# Nanobody substitutions against a bacterial VRR-NUC domain protein

The target is a bacterial VRR-NUC domain-containing protein, and the sequence used here may represent a single domain. The binding site lies toward its C-terminus, where a strand, neighboring helices and loops present exposed backbone, aromatic rings and several basic side chains.

Target sequence: MLESKIEAKVTEYAKKQGLLVYKFTSPNNKGVPDRIFIYKGNVFFIEFKSARGRFSKLQKFTIEQIKNNSIAVYTVRNVQHGIRIIKNYVDREKLY

Starting nanobody (VHH) sequence: QVQLVESGGGLVQAGGSLKVSCAASGRDLSFYAMAWFRQAPGKEREFVSGINFRGSTLYADSVKGRFTISRDNTKNTVSLQMDSLKPEDTAVYYCAAREGPPPIPTNPNDYDYWGQGTQVTVSS

Modelled complex:
Amino acid sequence: MLESKIEAKVTEYAKKQGLLVYKFTSPNNKGVPDRIFIYKGNVFFIEFKSARGRFSKLQKFTIEQIKNNSIAVYTVRNVQHGIRIIKNYVDREKLY
Amino acid sequence: QVQLVESGGGLVQAGGSLKVSCAASGRDLSFYAMAWFRQAPGKEREFVSGINFRGSTLYADSVKGRFTISRDNTKNTVSLQMDSLKPEDTAVYYCAAREGPPPIPTNPNDYDYWGQGTQVTVSS
């Protein structure tokens, strides 16, 4: 429940700030991150975990592949951290 | 939750070289912009160099060509190699970190975590 509550609060905040936020699934790959976020030319993912949540081998592999293609996958274990990431895209954005 | 510790400062003669390092603990640096700032007595803290998680770098004009920023993900460290040092490079050098988008901020207010600094003194 804590993981899903973290996800809901961060997602609600991001939508209020004008981000597009979708649940992200791949029928053939269960290792994909939980949510995709889109804002003004930026695409990034957040994987939500409880404080002690662990990554499967498939999750680790999938996240590394996404990172190797220059797309961020953030691991968020509390609401404050997730909100800080969203704010850093919205309030202090200096995009190239 | 992220702790940054600088090291490697010291006294060096003009024209010399020095390497400062920043070690992070509490979290890895995978999706952080890391930067070095410096502050001389009586001056505001100023941007020196930064590196993002994609490996792109940015340098202040005053250090371009003399300083090289790098990071080592296996050691969770960021380093600044400072060559051709000048007396005006004398300052406390601070490591800073910000998790988020790839662009490297140059404003110190955009950074979430800071080290305590390491003194670099360049004598003539």

All structures and binding outcomes described here are computed rather than measured. Numbering runs sequentially along each chain and follows no antibody scheme.

In the starting model, the binder's CDR1 and CDR2 loops mainly meet the target between Lys67 and Tyr74, while CDR3 reaches from target Tyr74 to Tyr96. Each variant is built on and compared with the reference, the best design so far, which is initially the starting nanobody.

## p.Arg54Ile and p.Glu99Gly

With p.Arg54Ile and p.Glu99Gly, predicted affinity is much lower. In the reference, binder Arg54 hydrogen-bonds to the backbone of target Ser70. Binder Glu99 lies against target Tyr74, His81 and Ile85, hydrogen-bonding to His81 and, through its backbone, to Asn88. Neither replacement offers a side-chain hydrogen bond, a plausible cost, but the variant cannot be placed reliably on the target.

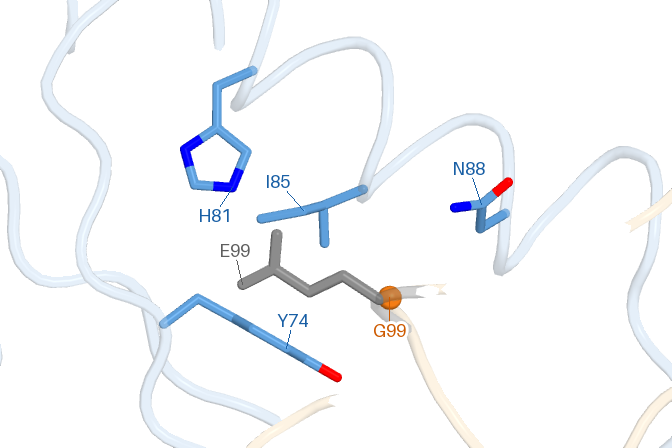
The p.Glu99Gly substitution is overlaid on the reference complex, with the old side chain gray, the new residue orange, and target Tyr74, His81, Ile85 and Asn88 blue. Here and below, any dashes link polar atoms that lie close in one sampled model; the text follows the consensus of the predictions, so the two can differ.

## p.Gly100Val and p.Pro101Tyr

The variant combining p.Gly100Val and p.Pro101Tyr is expected to be a weaker binder. In the reference CDR3, the Gly100 backbone hydrogen-bonds to target Tyr74, and Pro101 rests on target Asn88 and Tyr89. Glycine and proline have unusual backbone preferences, so replacing both may reshape the loop, although the new contacts are uncertain.

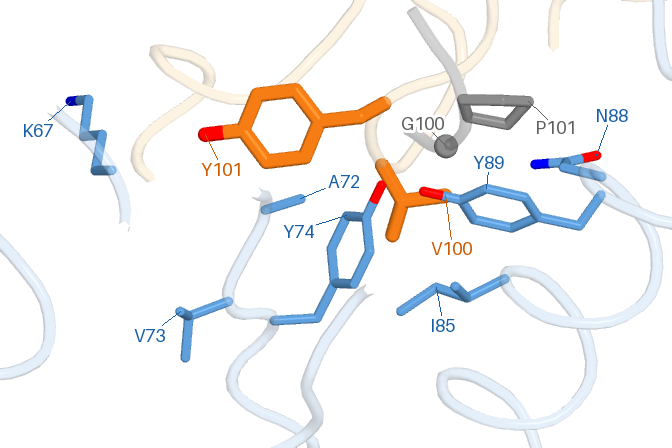
The p.Gly100Val and p.Pro101Tyr substitutions are superimposed on the reference near target Tyr74, Asn88 and Tyr89.

## p.Arg54Leu, p.Gly100Leu, p.Ile104Tyr and p.Asp112Asn

Together, p.Arg54Leu, p.Gly100Leu, p.Ile104Tyr and p.Asp112Asn lower predicted affinity sharply. Leucine cannot reproduce binder Arg54's hydrogen bond and adds bulk at Gly100. Asparagine removes the charge behind binder Asp112's salt bridge to target Arg84, while the original Ile104 only grazes target Tyr96. No dependable complex emerges, and the loss cannot be assigned to one substitution.

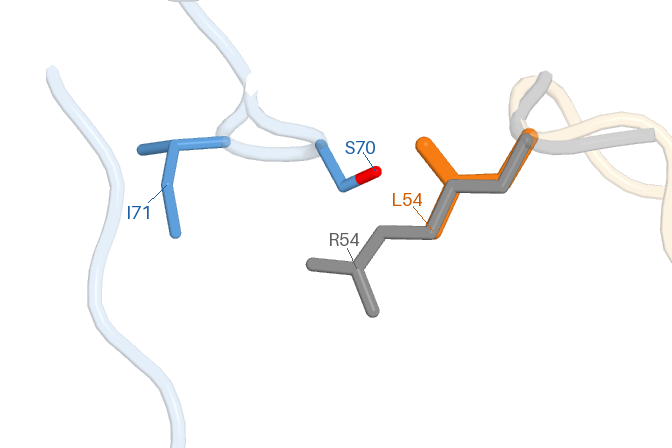
An overlay on the reference shows p.Arg54Leu beside target Ser70 and Ile71.

## p.Phe53His and p.Arg54Lys

Predicted affinity is lower for the CDR2 pair p.Phe53His and p.Arg54Lys. In the reference, binder Phe53 touches target Ala72, next to Arg54's contact with target Ser70. Histidine is smaller and more polar than phenylalanine, and lysine keeps arginine's charge without its broad hydrogen-bonding group. Either difference could matter, but the variant's binding geometry is unresolved.

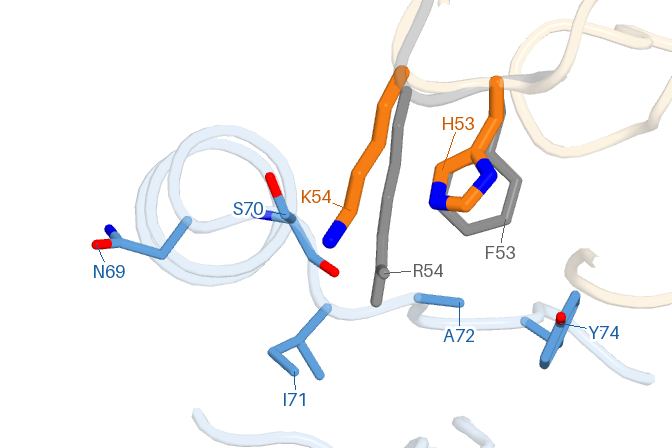
The p.Phe53His and p.Arg54Lys substitutions are laid over the reference near target Ser70, Ile71 and Ala72.

## p.Arg98Leu, p.Glu99Gln, p.Asn109Trp and p.Asp112Asn

A much weaker binder is expected from p.Arg98Leu, p.Glu99Gln, p.Asn109Trp and p.Asp112Asn. In the reference, binder Arg98 leans on target Asn88, and binder Asn109 has no persistent partner. The two acid-to-amide changes preserve shape but remove negative charge facing target His81 and Arg84. That may suit this basic surface poorly, though there is no trustworthy model of the new interface.

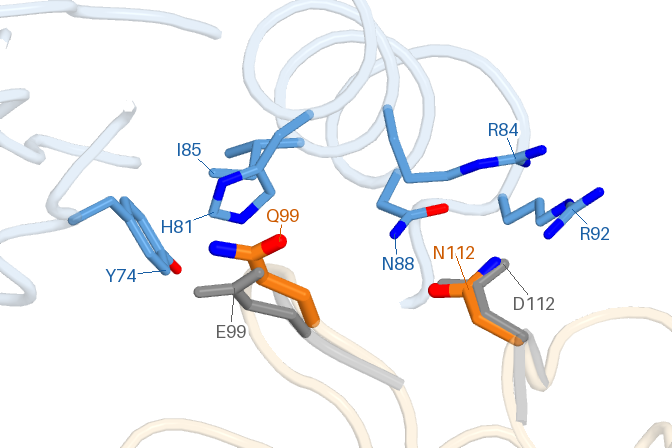
Superimposed on the reference, p.Glu99Gln and p.Asp112Asn appear with target His81, Arg84 and Asn88.

## p.Arg98Leu and p.Ile104Phe

Pairing p.Arg98Leu with p.Ile104Phe gives lower predicted affinity. Leucine shortens the binder side chain that meets target Asn88, and phenylalanine enlarges one that just brushes target Tyr96. The variant's placement is uncertain, and these modest original contacts do not clearly explain the decline.

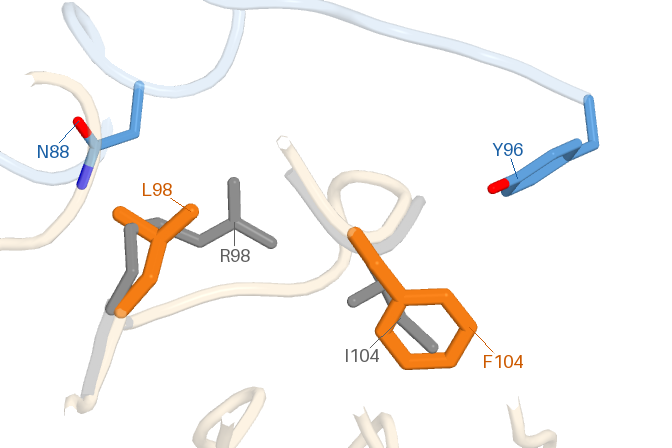
The p.Arg98Leu and p.Ile104Phe substitutions are overlaid on the reference with target Asn88 and Tyr96.

## p.Glu99Tyr

On its own, p.Glu99Tyr makes predicted affinity much lower. Binder Glu99 fits among target Tyr74, His81 and Ile85 while hydrogen-bonding to the histidine. A bulky neutral ring probably cannot match both that fit and that polar contact. Although the new arrangement is undetermined, this reading agrees with the large predicted losses in variants carrying glycine or glutamine here.

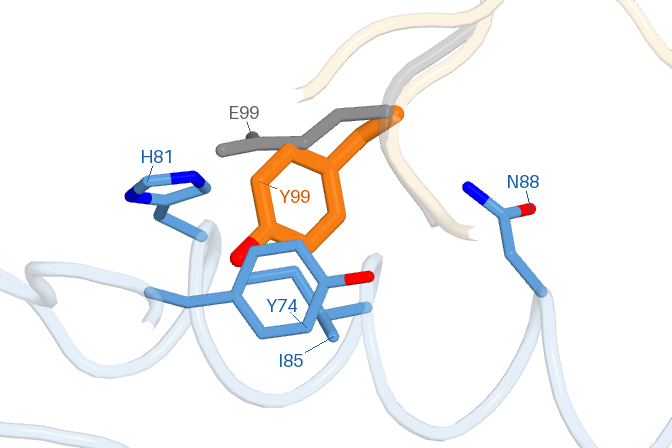
An overlay on the reference places p.Glu99Tyr among target Tyr74, His81, Ile85 and Asn88.

## p.Phe53Arg and p.Asp110Phe

With p.Phe53Arg and p.Asp110Phe, the nanobody is expected to bind far more weakly. Binder Phe53 originally covers target Ala72, whereas binder Asp110 makes only glancing contact with target Lys94. The variant has no reliable bound model. Losing the ring at position 53, or making the binder more positive near a basic site, could be responsible.

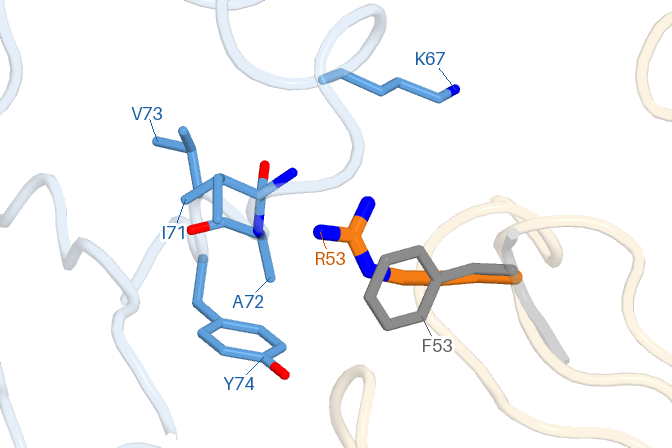
The p.Phe53Arg substitution is superimposed on the reference beside target Lys67, Ala72 and Tyr74.

## p.Pro101Ala and p.Asp112Asn

Predicted affinity falls with p.Pro101Ala and p.Asp112Asn. Alanine gives up the rigid binder ring that sits against target Asn88 and Tyr89. Asparagine could still hydrogen-bond to target Asn88 but cannot form a salt bridge with target Arg84. Both are possible costs, as the new contacts remain unclear.

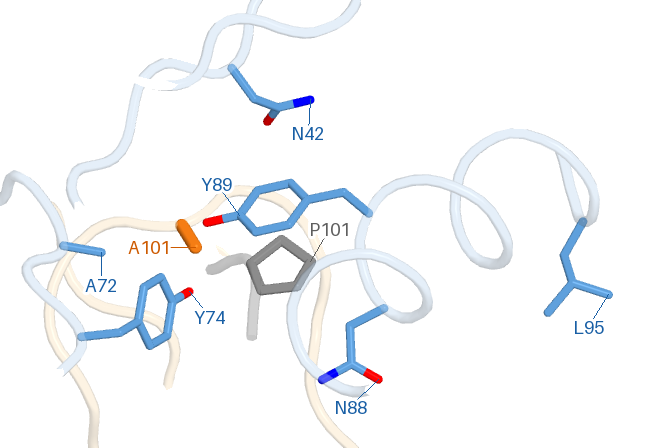
A close-up shows p.Pro101Ala with target Tyr74, Asn88, Tyr89 and Leu95.

## p.Phe53Arg, p.Arg98Ser, p.Pro103Arg and p.Thr106Ser

The combination of p.Phe53Arg, p.Arg98Ser, p.Pro103Arg and p.Thr106Ser is expected to weaken binding. In the reference, binder Phe53 meets target Ala72, Arg98 meets target Asn88, and Pro103 lies against target Leu95 and Tyr96. Binder Thr106 has no lasting contact. Three contacting side chains thus change shape and charge at once, which may spoil the fit, but the model does not settle how this variant sits.

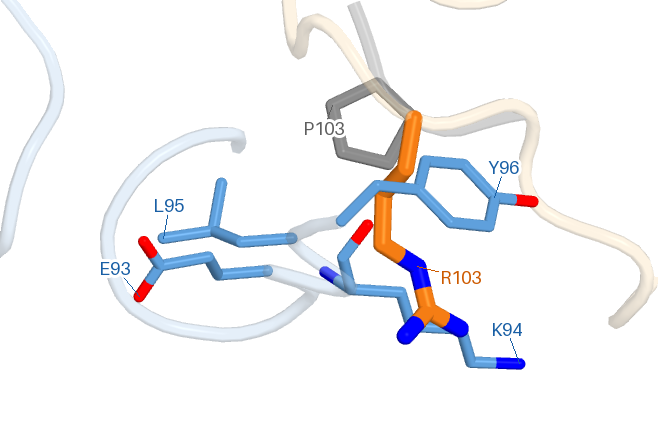
Laid over the reference, p.Pro103Arg appears near target Glu93, Lys94, Leu95 and Tyr96.

## p.Ser30Asp

On its own, p.Ser30Asp makes predicted affinity higher. Binder Ser30, in CDR1, hydrogen-bonds to target Lys67, and Asp30 forms a salt bridge with the same residue. Adding charge attraction to an existing polar contact is the likely benefit. The substitution is carried forward in the new reference.

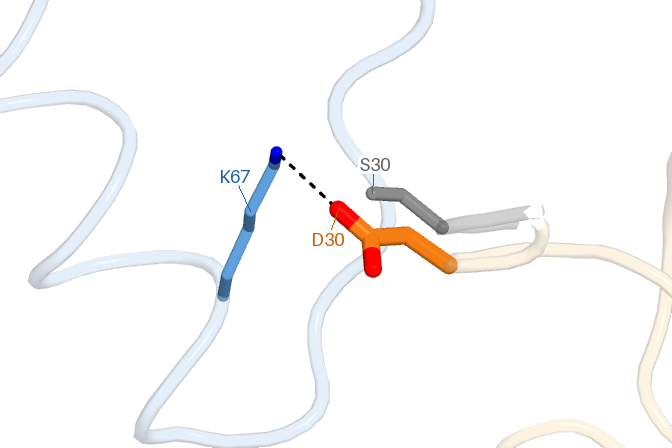
A close-up shows p.Ser30Asp beside target Lys67.

## p.Phe31Tyr and p.Asp110Ser

The variant combining p.Phe31Tyr and p.Asp110Ser is expected to be a much stronger binder. Binder Tyr31 retains phenylalanine's contacts with target Lys67, Ala72, Val73 and Tyr74 and adds a hydrogen bond to the Val73 backbone, a natural partner for a hydroxyl. Binder Asp110 has no stable contact in the current reference, whereas Ser110 hydrogen-bonds to the backbone of target Glu93 and touches Lys94.

Elsewhere in the binder, Arg98 gains a hydrogen bond to the backbone of target Lys94, Pro101 exchanges target Arg92 for Leu95, and Pro105 meets target Tyr96. The gain could come from either loop or both. This variant becomes the reference, with both substitutions retained.

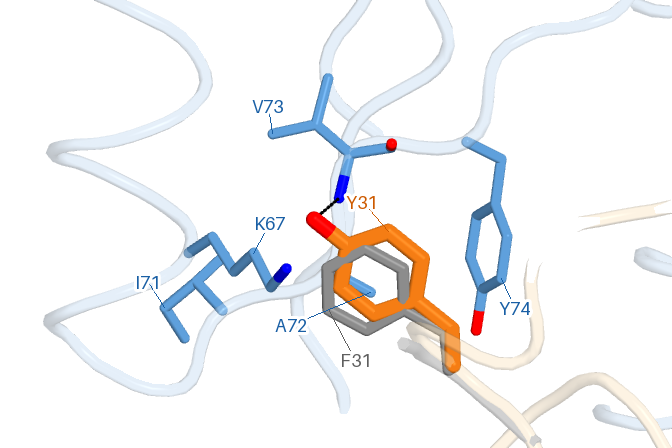
The p.Phe31Tyr substitution is shown with target Lys67, Ala72, Val73 and Tyr74.

## p.Arg54His

Predicted affinity drops steeply with p.Arg54His. Binder His54 still touches target Ser70 but loses arginine's hydrogen bond to its backbone. CDR3 loses contacts too: Arg98 with the backbone of target Lys94, and both Pro105 and the Thr106 backbone with target Tyr96. Arginine's reach and bonding geometry may help seat the whole nanobody, consistent with the poorer variants containing isoleucine, leucine or lysine here.

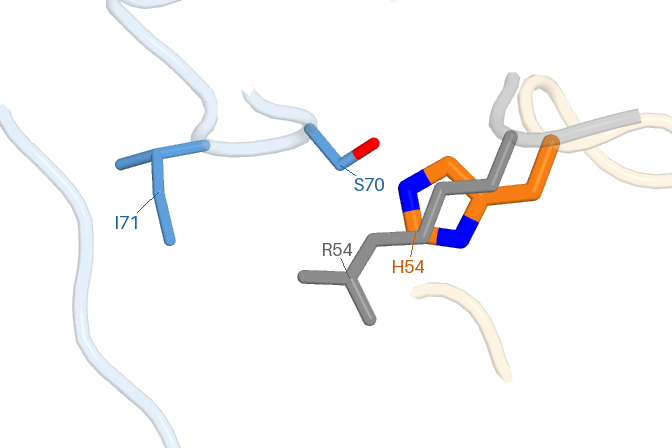
A close-up shows p.Arg54His next to target Ser70 and Ile71.

## p.Tyr31Arg and p.Pro103Met

Introducing p.Tyr31Arg and p.Pro103Met is expected to give a far weaker binder. Binder Tyr31 lies along the target strand and bonds to its Val73 backbone, while binder Pro103 now only skims target Leu95. Replacing the ring with a positive charge near target Lys67 seems the likelier cause, but that change is not isolated and the resulting interface is uncertain.

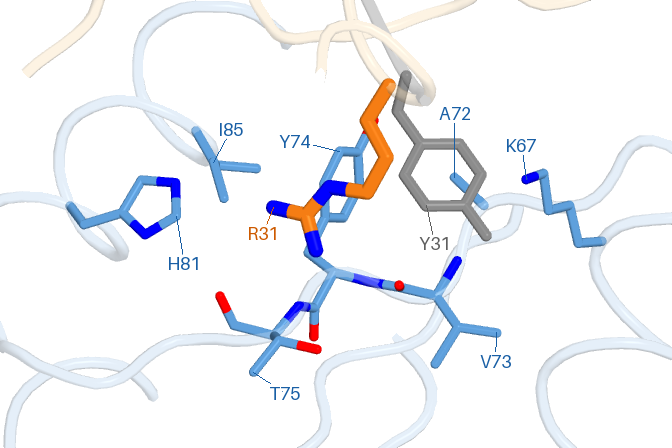
The p.Tyr31Arg substitution is overlaid on the reference near target Lys67, Ala72, Val73 and Tyr74.

## p.Phe53Trp, p.Pro103Asp, p.Pro105Gly and p.Asn109Ser

Together, p.Phe53Trp, p.Pro103Asp, p.Pro105Gly and p.Asn109Ser raise predicted affinity. In this reference, binder Phe53 scarcely reaches target Ser70 and Ala72, but the larger Trp53 rests on both. Binder Asp103 meets target Leu95 more fully than proline does and forms a salt bridge with target Arg92. Binder Gly105 keeps just a light touch on target Leu95, where proline contacts both Leu95 and Tyr96. Position 109 grazes target Lys94 before and after.

Binder Arg98 shifts its hydrogen bond from the backbone of target Lys94 to that of Asn88 and also meets Leu95, whose backbone now pairs with that of binder Thr106. Binder Arg27 loses its hydrogen bond to target His81, and Pro101 leaves target Leu95. The larger ring and the salt bridge are plausible contributors, though neither is tested alone. All four substitutions enter the reference.

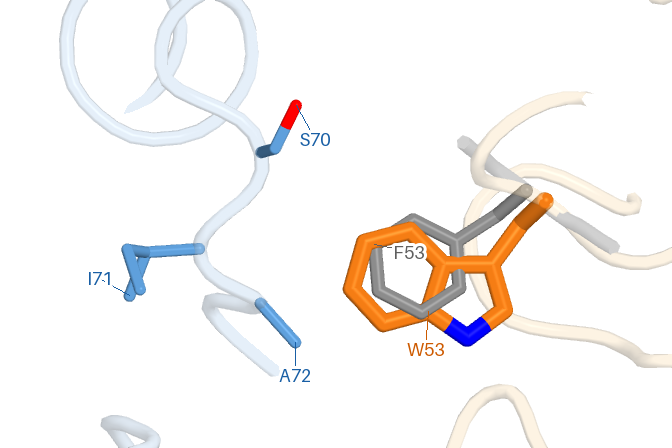
The p.Phe53Trp substitution appears beside target Ser70, Ile71 and Ala72.

## p.Gly100Arg

With p.Gly100Arg, predicted affinity is much lower, and the reference is unchanged. Binder Gly100 brings its backbone close enough to hydrogen-bond with target Tyr74. The variant cannot be positioned with confidence, but limited room or a need for glycine's flexibility would also fit the declines in the valine- and leucine-containing variants.

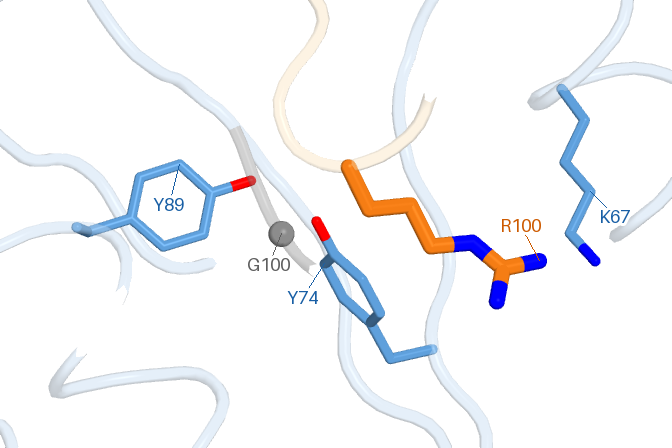
A close-up shows p.Gly100Arg with target Lys67, Tyr74 and Tyr89.

## The resulting design

The best design overall carries p.Ser30Asp, p.Phe31Tyr, p.Phe53Trp, p.Pro103Asp, p.Pro105Gly, p.Asn109Ser and p.Asp110Ser. Its predicted affinity is much higher than the starting nanobody's, and its interface is modelled with confidence.

Final sequence: QVQLVESGGGLVQAGGSLKVSCAASGRDLDYYAMAWFRQAPGKEREFVSGINWRGSTLYADSVKGRFTISRDNTKNTVSLQMDSLKPEDTAVYYCAAREGPPDIGTNPSSYDYWGQGTQVTVSS

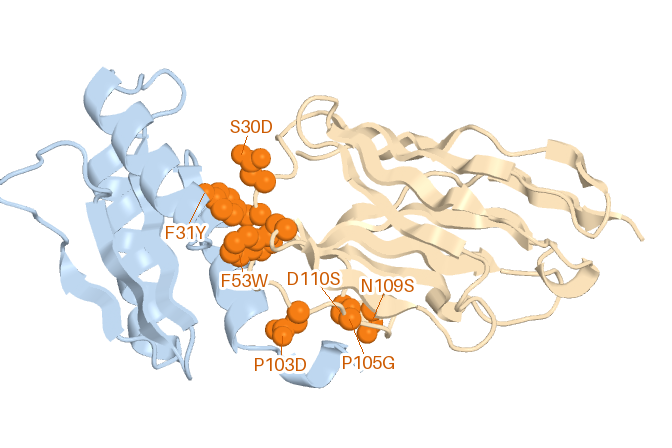
The whole final complex is shown with the target pale blue, the binder pale orange, and side chains that differ from the start as orange spheres.

## What this target wants from a binder

Along the target strand and adjoining loop, the predictions favor aromatic rings and hydrogen bonds to exposed backbone: binder Tyr31 at target Val73, Trp53 over target Ser70 and Ala72, and Arg54 at target Ser70. They also favor well-placed acids, with binder Asp30, Glu99, Asp103 and Asp112 facing target Lys67, His81, Arg92 and Arg84, respectively. Within CDR3, Arg98, Gly100 and Pro101 hold the patch formed by target Tyr74, Asn88 and Tyr89, while Thr106, Asn107 and Ser110 engage the target's tail.

Single substitutions directly support Asp30, Arg54, Glu99 and Gly100 in the binder; the other preferences rest on combined changes or modelled contacts. The predictions argue against replacing Arg54 or Glu99 and against adding bulk at Gly100. More tentatively, they disfavor neutralizing Asp112 or placing arginine at binder positions 31, 53 or 103, opposite an already basic surface.